Mutating a nanobody against an addiction module antitoxin

A tryptophan in a loop is the most distinctive residue of this site, which also takes in several strands, a helical proline and glutamate, and the end of the chain. The target was an addiction module antitoxin from Chloroflexota, possibly just one domain of it, and the binder was a nanobody.

Target sequence: MYKLTFIPEVENDLKPLDISIRKRILGKVQWLSNHAHELPHEPLSGQWAGTYKLRVGDYRIVYDINHKQKTLIVYAIGHHREIYK

Starting nanobody: EVQLQESGGGLVQAGGSLRLSCAASGSTGSIRLMGWYRQAPGKQREVVAVILSDGRTYYVDSVKGRFTISRDNAKNTVYLQMNSLKPEDTAVYYCNVIGSYGGLWREWGKGTLVTVSS

A model of the two together, with the target as the first chain:
Amino acid sequence: MYKLTFIPEVENDLKPLDISIRKRILGKVQWLSNHAHELPHEPLSGQWAGTYKLRVGDYRIVYDINHKQKTLIVYAIGHHREIYK
Amino acid sequence: EVQLQESGGGLVQAGGSLRLSCAASGSTGSIRLMGWYRQAPGKQREVVAVILSDGRTYYVDSVKGRFTISRDNAKNTVYLQMNSLKPEDTAVYYCNVIGSYGGLWREWGKGTLVTVSS
């Protein structure tokens, strides 16, 4: 079981979301942290190489993971069309 | 555009100290996270330390108690105080910043070399 951390700005990413979508995202992220050791993580590329994404409907969760320290850090949550600049 | 400017690397004897700095400039918007990564020759880049906008910090185990990350939000600058340096700390150190300006962006510094001699 990995220690799950959200950076503070993720609260602002979550606030405009409908409560049902927010709960589903948080549930999926908790599930991810509980199974992080055994799951294949979907990598990002380019300037985001070394980080991963989790998909929940039209939303993406961008995260980093350290298997040695068993930590998972969520950097951002957003709609797939809008999350990157 | 965002630009990162690192400084503070160099050659130091084992047991010594160095302080790295990295300033972010340009269209930064809201800076979410600042941190330091390092890459030794022939190895993958690894996280060293991260500091969040609220001041929370995270360190790789090998540097805990020896390295201290801090930031000056007014200057958009992150620092890494490296004490009790070991030859194993020899690497190119990269500043990394994640922010939001219309959308999420991430930038890397060009790197600053730290060499720790025995």

Residues are numbered sequentially along each chain, not by an antibody scheme. All structures and binding effects were computed, and none was measured.

In the starting model, the nanobody's CDR1 and CDR2 met the target's T5 to E9 stretch, and CDR1 also reached Y75. CDR3 lay against the target's W48, Y75 and A76 and made backbone hydrogen bonds with I83 and K85. Each variant was compared with the baseline, meaning the best design up to that point. Every mutation was in the nanobody.

1. R32G removed a CDR1 side chain that lay against the target's I7 and E9, formed a salt bridge with D13 and hydrogen-bonded to the backbone of Y75. The R32G form was predicted to grip the target much more tightly, and it became the baseline. Glycine only grazed I7 and E9, but the binder's S30 now rested on E9 and hydrogen-bonded to it, and its L33 reached I7. The binder's L52 lost I7, and its W108 lost a hydrogen bond to the target's Q47 backbone. I suspect that the arginine, for all its contacts, had kept the loop from settling closely.

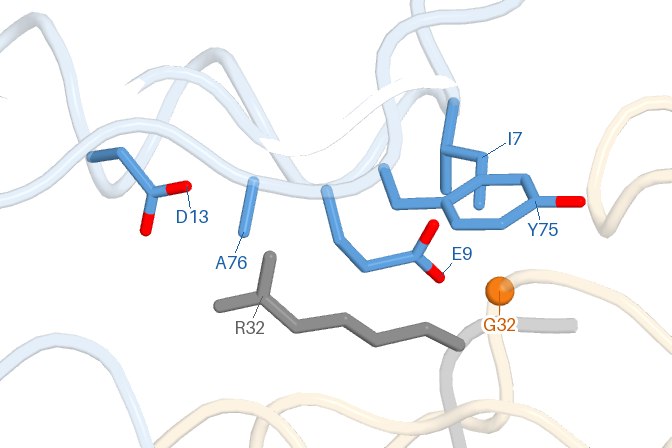
R32G near the target's I7, E9, D13 and Y75, with the old side chain gray, the new one orange and target residues blue. Throughout, dashed lines are the polar contacts of just the one model drawn; only those that persist from model to model count as bonds in the text.

2. G32Y put an aromatic ring where the glycine had been brushing the target's I7 and E9. With G32Y, the predicted hold loosened sharply, and the baseline stayed. The variant could not be placed reliably on the target, so I can't assign it contacts. A tyrosine probably crowded the space that CDR1 needed for its close approach.

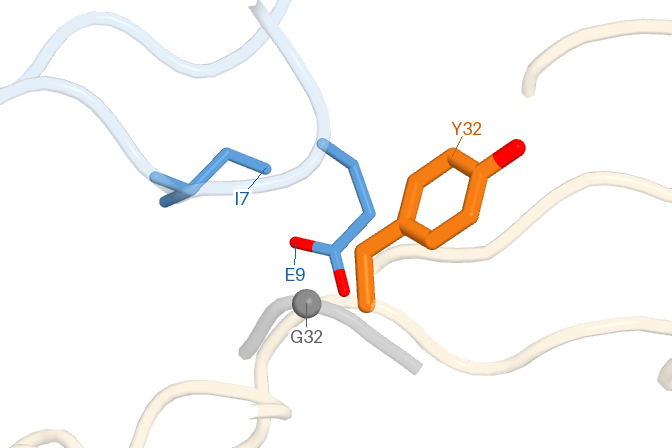
G32Y beside the target's I7 and E9.

3. Y101W enlarged a CDR3 aromatic that had only marginal contact with the target's K85. What it did, basically, was reduce predicted binding, and it was not kept. The tryptophan did lie against K85, as rings often do along a lysine's hydrocarbon stem, but the binder's S30 no longer rested on E9. The larger ring may have bought its local contact by nudging the nanobody away from a better fit elsewhere.

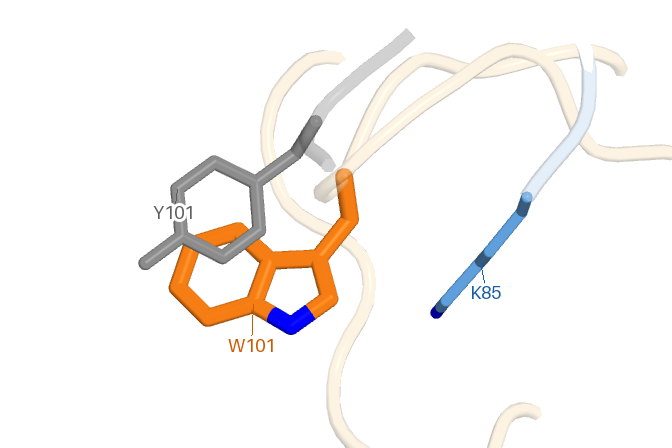
Y101W with the target's K85.

4. D54E lengthened by one methylene a CDR2 acid that sat against the target's P8. The D54E form was expected to grip far less tightly, so aspartate remained. Glutamate still touched P8, but the binder's L33 lost Y75, and its R56 lost the hydrogen bond to the F6 backbone. Since the charge was the same, I would look to geometry: aspartate's short side chain often braces a turn, and it may have done so here.

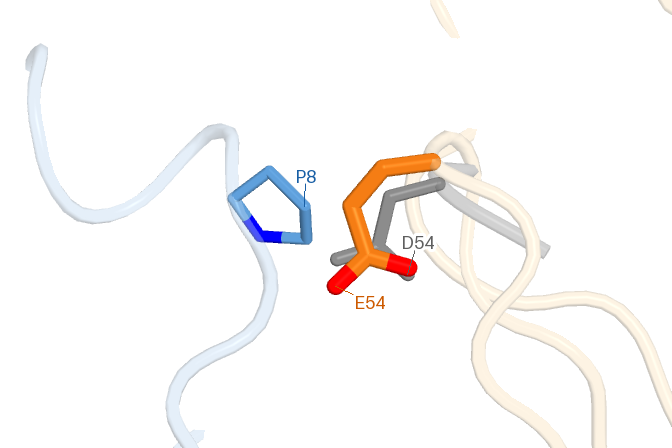
D54E next to the target's P8.

5. G103W added a large side chain to CDR3, where glycine skimmed the target's I83, Y84 and K85. The modelled hold became much looser, and the mutation was dropped. Tryptophan lay against Y84 and K85, the binder's L104 gained side-chain contact with I83, and its R106 and W108 hydrogen-bonded to the backbones of A49 and Q47, respectively. However, the binder's S30 lost both its packing and its hydrogen bond with E9, and L104 left Y75. The nanobody seems to have shifted, trading valuable contacts for less useful ones.

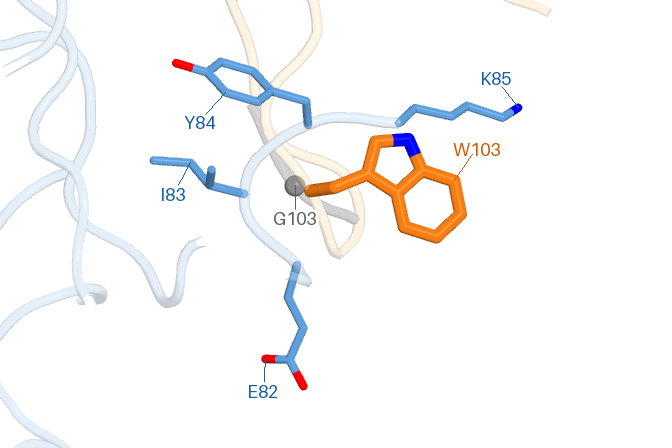
G103W alongside the target's E82, I83, Y84 and K85.

6. L52T exchanged a CDR2 leucine resting on the target's P8 for a shorter, partly polar residue. This cut predicted binding heavily, and leucine stayed. No dependable arrangement of the complex emerged. A proline ring offers a small nonpolar face, and threonine probably lacked the reach and hydrophobic surface to cover it.

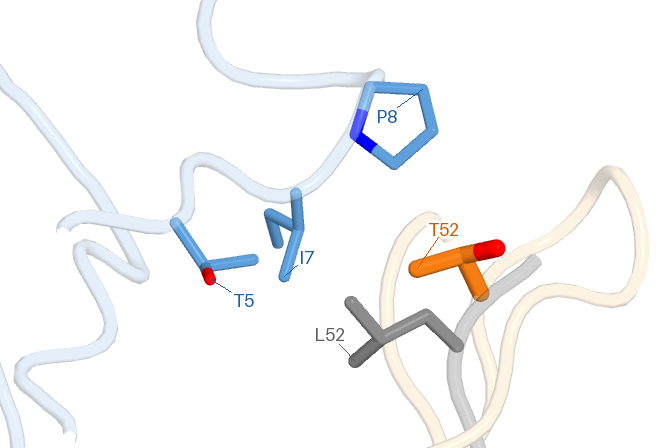
L52T near the target's T5, I7 and P8.

7. S53R replaced a CDR2 serine that hydrogen-bonded to the target's E9 with a long, positively charged side chain. The S53R form was computed to grip much less tightly and was set aside. Its position on the target was uncertain, so there was no salt bridge I could trust. Opposite charges help only if the geometry allows them to meet, and arginine may have been too long for a gap that a hydroxyl already spanned.

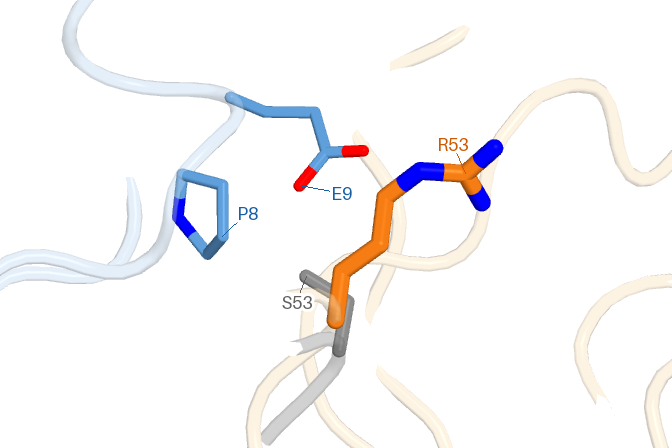
S53R by the target's P8 and E9.

8. Y58F took the hydroxyl off a CDR2 tyrosine that, in the baseline, lay across the target's T5 and I73 and hydrogen-bonded to T5. With Y58F, the predicted hold tightened, and this variant, carrying R32G as well, became the baseline. Phenylalanine kept both ring contacts without the hydrogen bond. The threonine methyl and the isoleucine offer a nonpolar patch on the strands, and the hydroxyl's bond may not have repaid the cost of stripping away its water.

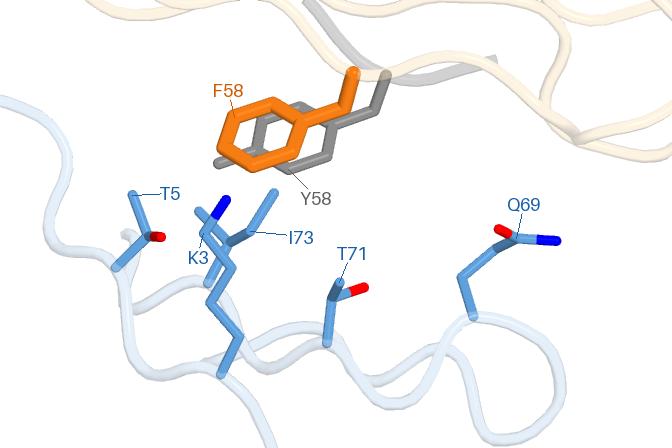
Y58F among the target's K3, T5, Q69, T71 and I73.

9. F58W put a larger ring in place of the phenylalanine covering the target's T5 and I73. The effect was to reduce expected binding, so F58 was retained. Tryptophan touched the same residues, and the contacts alone don't explain the loss. Taken with the tyrosine, the result suggested that this patch preferred a compact ring with no polar group.

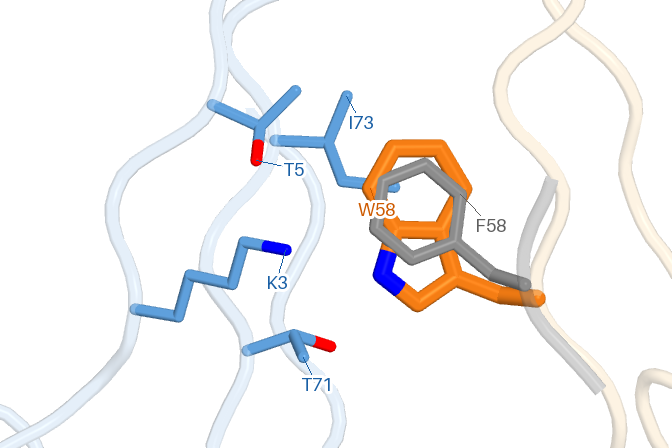
F58W with the target's K3, T5, T71 and I73.

10. R106Y substituted an aromatic for the CDR3 arginine that lay against the target's W48. The R106Y form had a far weaker predicted grip, and the baseline stood. The model gave no trustworthy placement for it. Arginine can lay its flat, charged end on a tryptophan in a cation–π interaction. If that was happening here, a stiffer, neutral tyrosine evidently could not replace it.

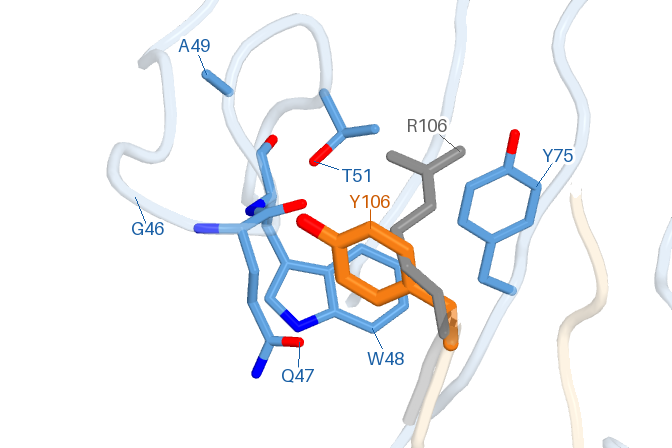
R106Y laid onto the baseline pose, near the target's Q47, W48, A49 and Y75.

11. W105F shrank the CDR3 aromatic that rested against the target's K85. The computed hold loosened greatly, and tryptophan was kept. Phenylalanine no longer lay on K85 and merely brushed W48, while the binder's neighboring L104 lost Y75 and Y84. The broad indole probably did two jobs, covering the lysine and holding the loop so that the leucine stayed seated.

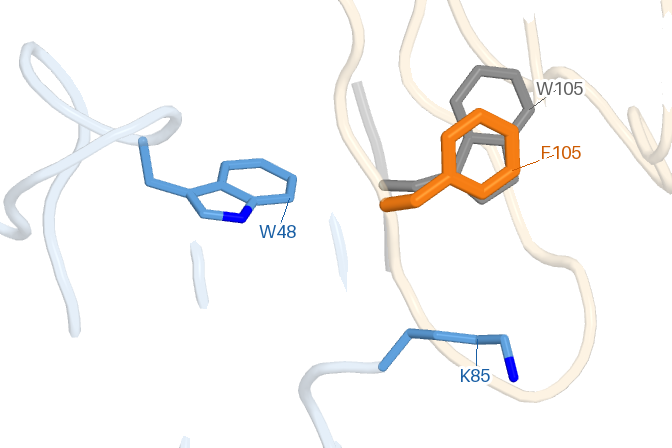
W105F with the target's W48 and K85.

12. S30F placed a bulky hydrophobe in CDR1, where serine touched the target's E9 and hydrogen-bonded to it. What S30F did was lower predicted binding steeply, so it went no further. The complex had no well-defined arrangement. Phenylalanine cannot donate a hydrogen bond, and it would probably have screened the carboxylate from water while offering it no partner.

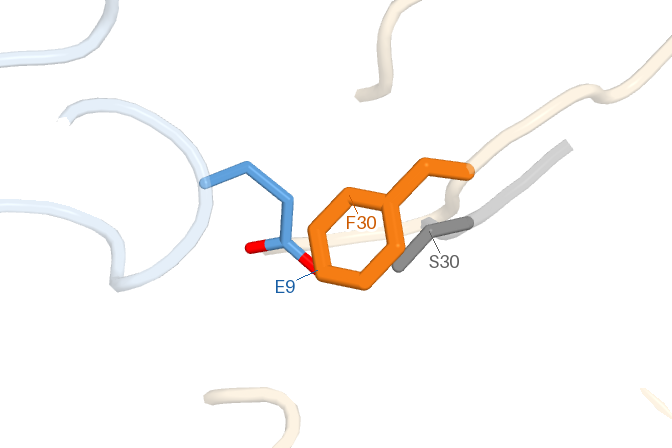
S30F laid onto the baseline pose, beside the target's E9.

13. G32I introduced a branched aliphatic side chain at the CDR1 glycine that grazed the target's I7 and E9. The G32I form was predicted to hold on far less tightly, and glycine remained. I had no reliable model of its contacts. Although isoleucine is a chemical match for I7, arginine, tyrosine and isoleucine had now all fared worse than glycine. That pointed to a lack of room, or to a backbone shape that glycine adopts more easily.

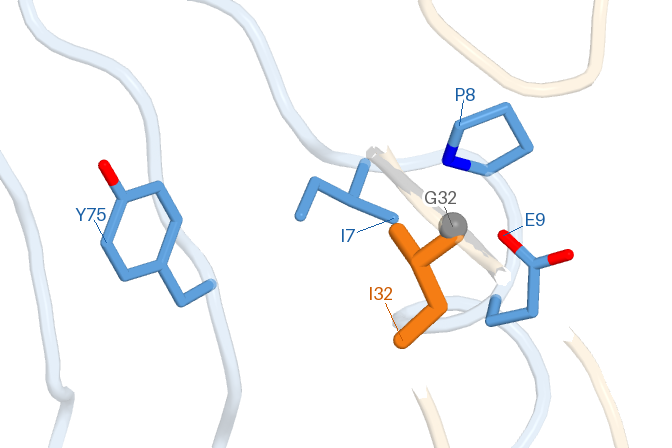
G32I laid onto the baseline pose, near the target's I7, P8, E9 and Y75.

14. L33S made a small polar residue of the CDR1 leucine that spanned the target's I7 and Y75. With L33S, the expected hold slackened severely, and the baseline was unchanged. The nanobody could not be positioned with any certainty. Leucine had linked a loop isoleucine to a strand tyrosine, and serine would probably have left that hydrophobic surface poorly covered.

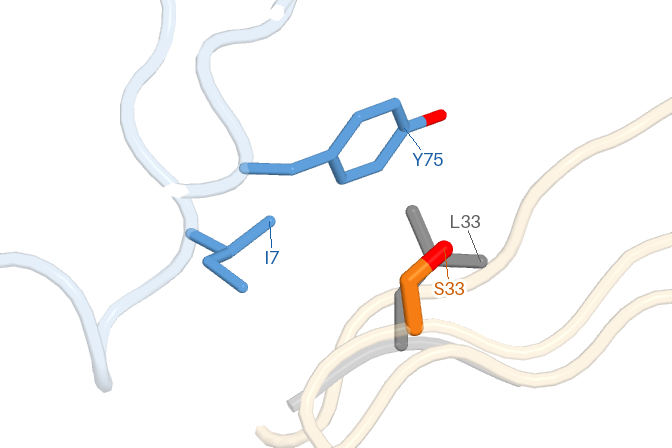
L33S with the target's I7 and Y75.

15. R106I put a shorter, branched hydrophobe in place of the CDR3 arginine on the target's W48. It reduced predicted binding by a wide margin and was not adopted. No credible bound arrangement was found. With both an aromatic and an aliphatic replacement faring badly, I inferred that this spot needed more than nonpolar surface, perhaps arginine's reach, its charge or both.

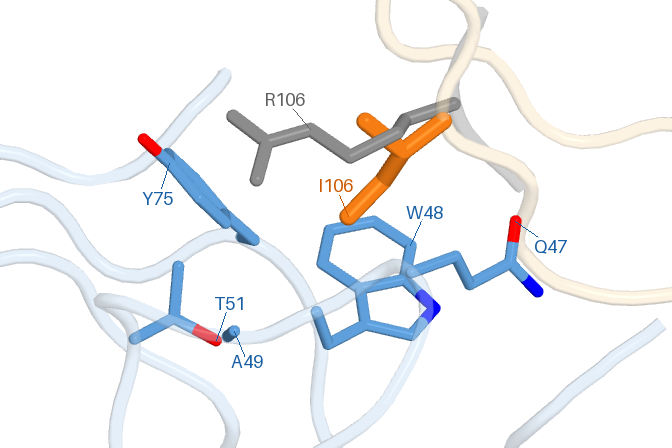
R106I laid onto the baseline pose, near the target's Q47, W48, A49 and Y75.

16. G32Y came up again, this time on the baseline containing F58, with the CDR1 glycine still in light contact with the target's I7 and E9. This form was modelled as gripping much less tightly and was discarded. Its placement was again unreliable. The change in CDR2 had apparently done nothing to ease the constraint in CDR1.

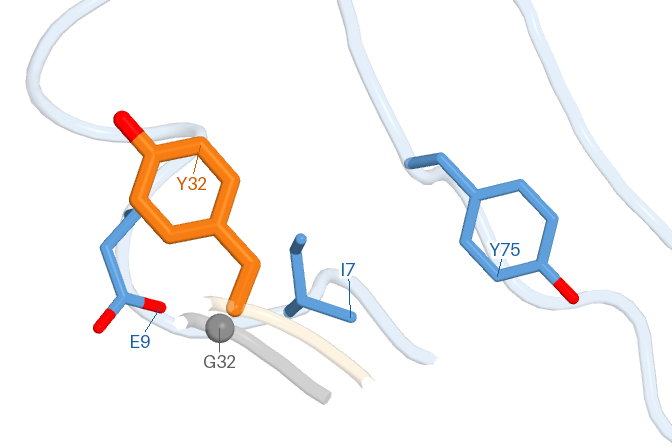
G32Y near the target's I7, E9 and Y75.

17. D54L swapped the CDR2 aspartate against the target's P8 for a nonpolar residue of similar shape. The predicted hold loosened drastically, so D54 stayed. The model left the binding geometry unresolved. Leucine should be a reasonable neighbor for proline, but it lacks the carboxylate, while glutamate had carried that group farther out. Both results fitted the idea that a short polar side chain supported this turn.

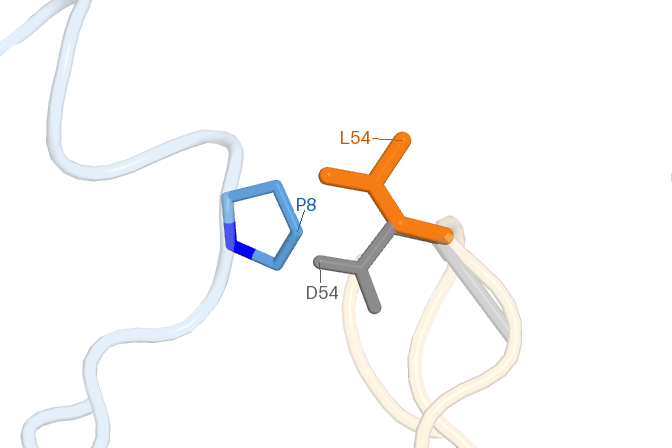
D54L laid onto the baseline pose, next to the target's P8.

18. Y101F removed the hydroxyl from the CDR3 tyrosine that just brushed the target's K85. Basically, it left predicted binding as it was, and the baseline kept its tyrosine. Phenylalanine made the same slight contact with K85. The hydroxyl seemed to contribute little at this peripheral position, which accepted either six-membered ring more readily than the bulkier tryptophan.

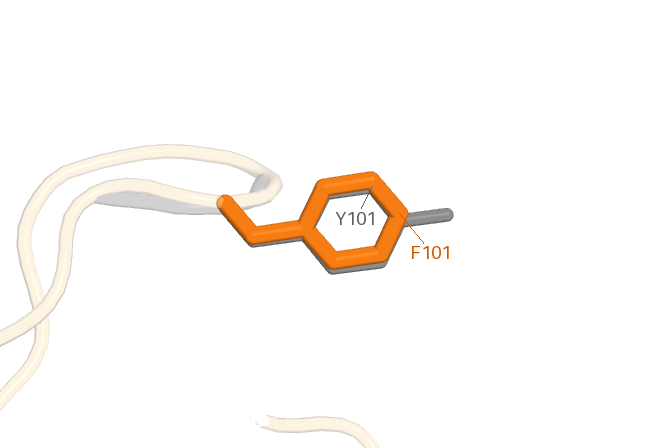
Y101F, with no target residue close enough to be drawn.

19. S100P put proline into CDR3 at a serine that had only glancing contact with the target's E9. The S100P form was predicted to grip far less tightly and was not carried forward. It had no convincing placement on the target. So slight a contact hardly explains so large a loss. Proline restricts the backbone and removes an amide hydrogen, so it may have distorted the loop.

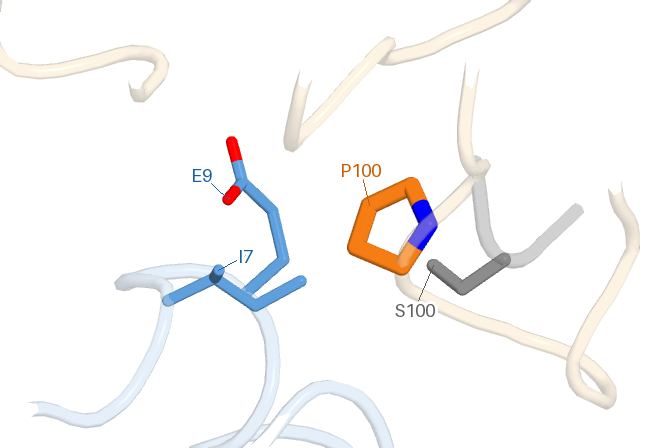
S100P near the target's I7 and E9.

The best design overall carried R32G and Y58F. It was predicted to bind far better than the starting nanobody, and its interface was modelled with confidence.

Final nanobody: EVQLQESGGGLVQAGGSLRLSCAASGSTGSIGLMGWYRQAPGKQREVVAVILSDGRTFYVDSVKGRFTISRDNAKNTVYLQMNSLKPEDTAVYYCNVIGSYGGLWREWGKGTLVTVSS

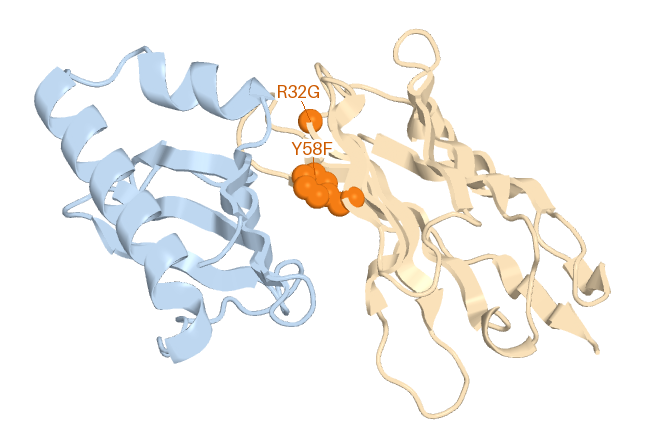
The whole final complex, with the target pale blue, the binder pale orange and the side chains that differ from the start as orange spheres.

Around the target's E9, the predictions favored small hydrogen-bond donors, the binder's S30 and S53, with glycine at 32 apparently allowing a close approach. They favored leucine at 33 across the target's I7 and Y75, leucine at 52 and aspartate at 54 against P8, and phenylalanine at 58 over T5 and I73. The binder's R56 bonded to the F6 backbone, though it was never varied.

Around the target's W48 and its chain end, they favored arginine at 106 on the tryptophan and tryptophan at 105 on K85. The binder's I98 covered W48 and Y75, while its L104 sat among W48, V62, Y75, A76 and Y84 and made backbone hydrogen bonds with I83 and K85. Both looked central, but neither was mutated. Position 101 took tyrosine or phenylalanine equally well.

The predictions argued against added bulk at binder positions 30, 32, 53, 58, 101 and 103, against smaller side chains at 33, 52 and 105, against the replacements tried for D54 and R106, and against proline at 100. Overall, they favored a close fit over extra contacts, with small polar groups at the glutamate and hydrophobes sized to each patch.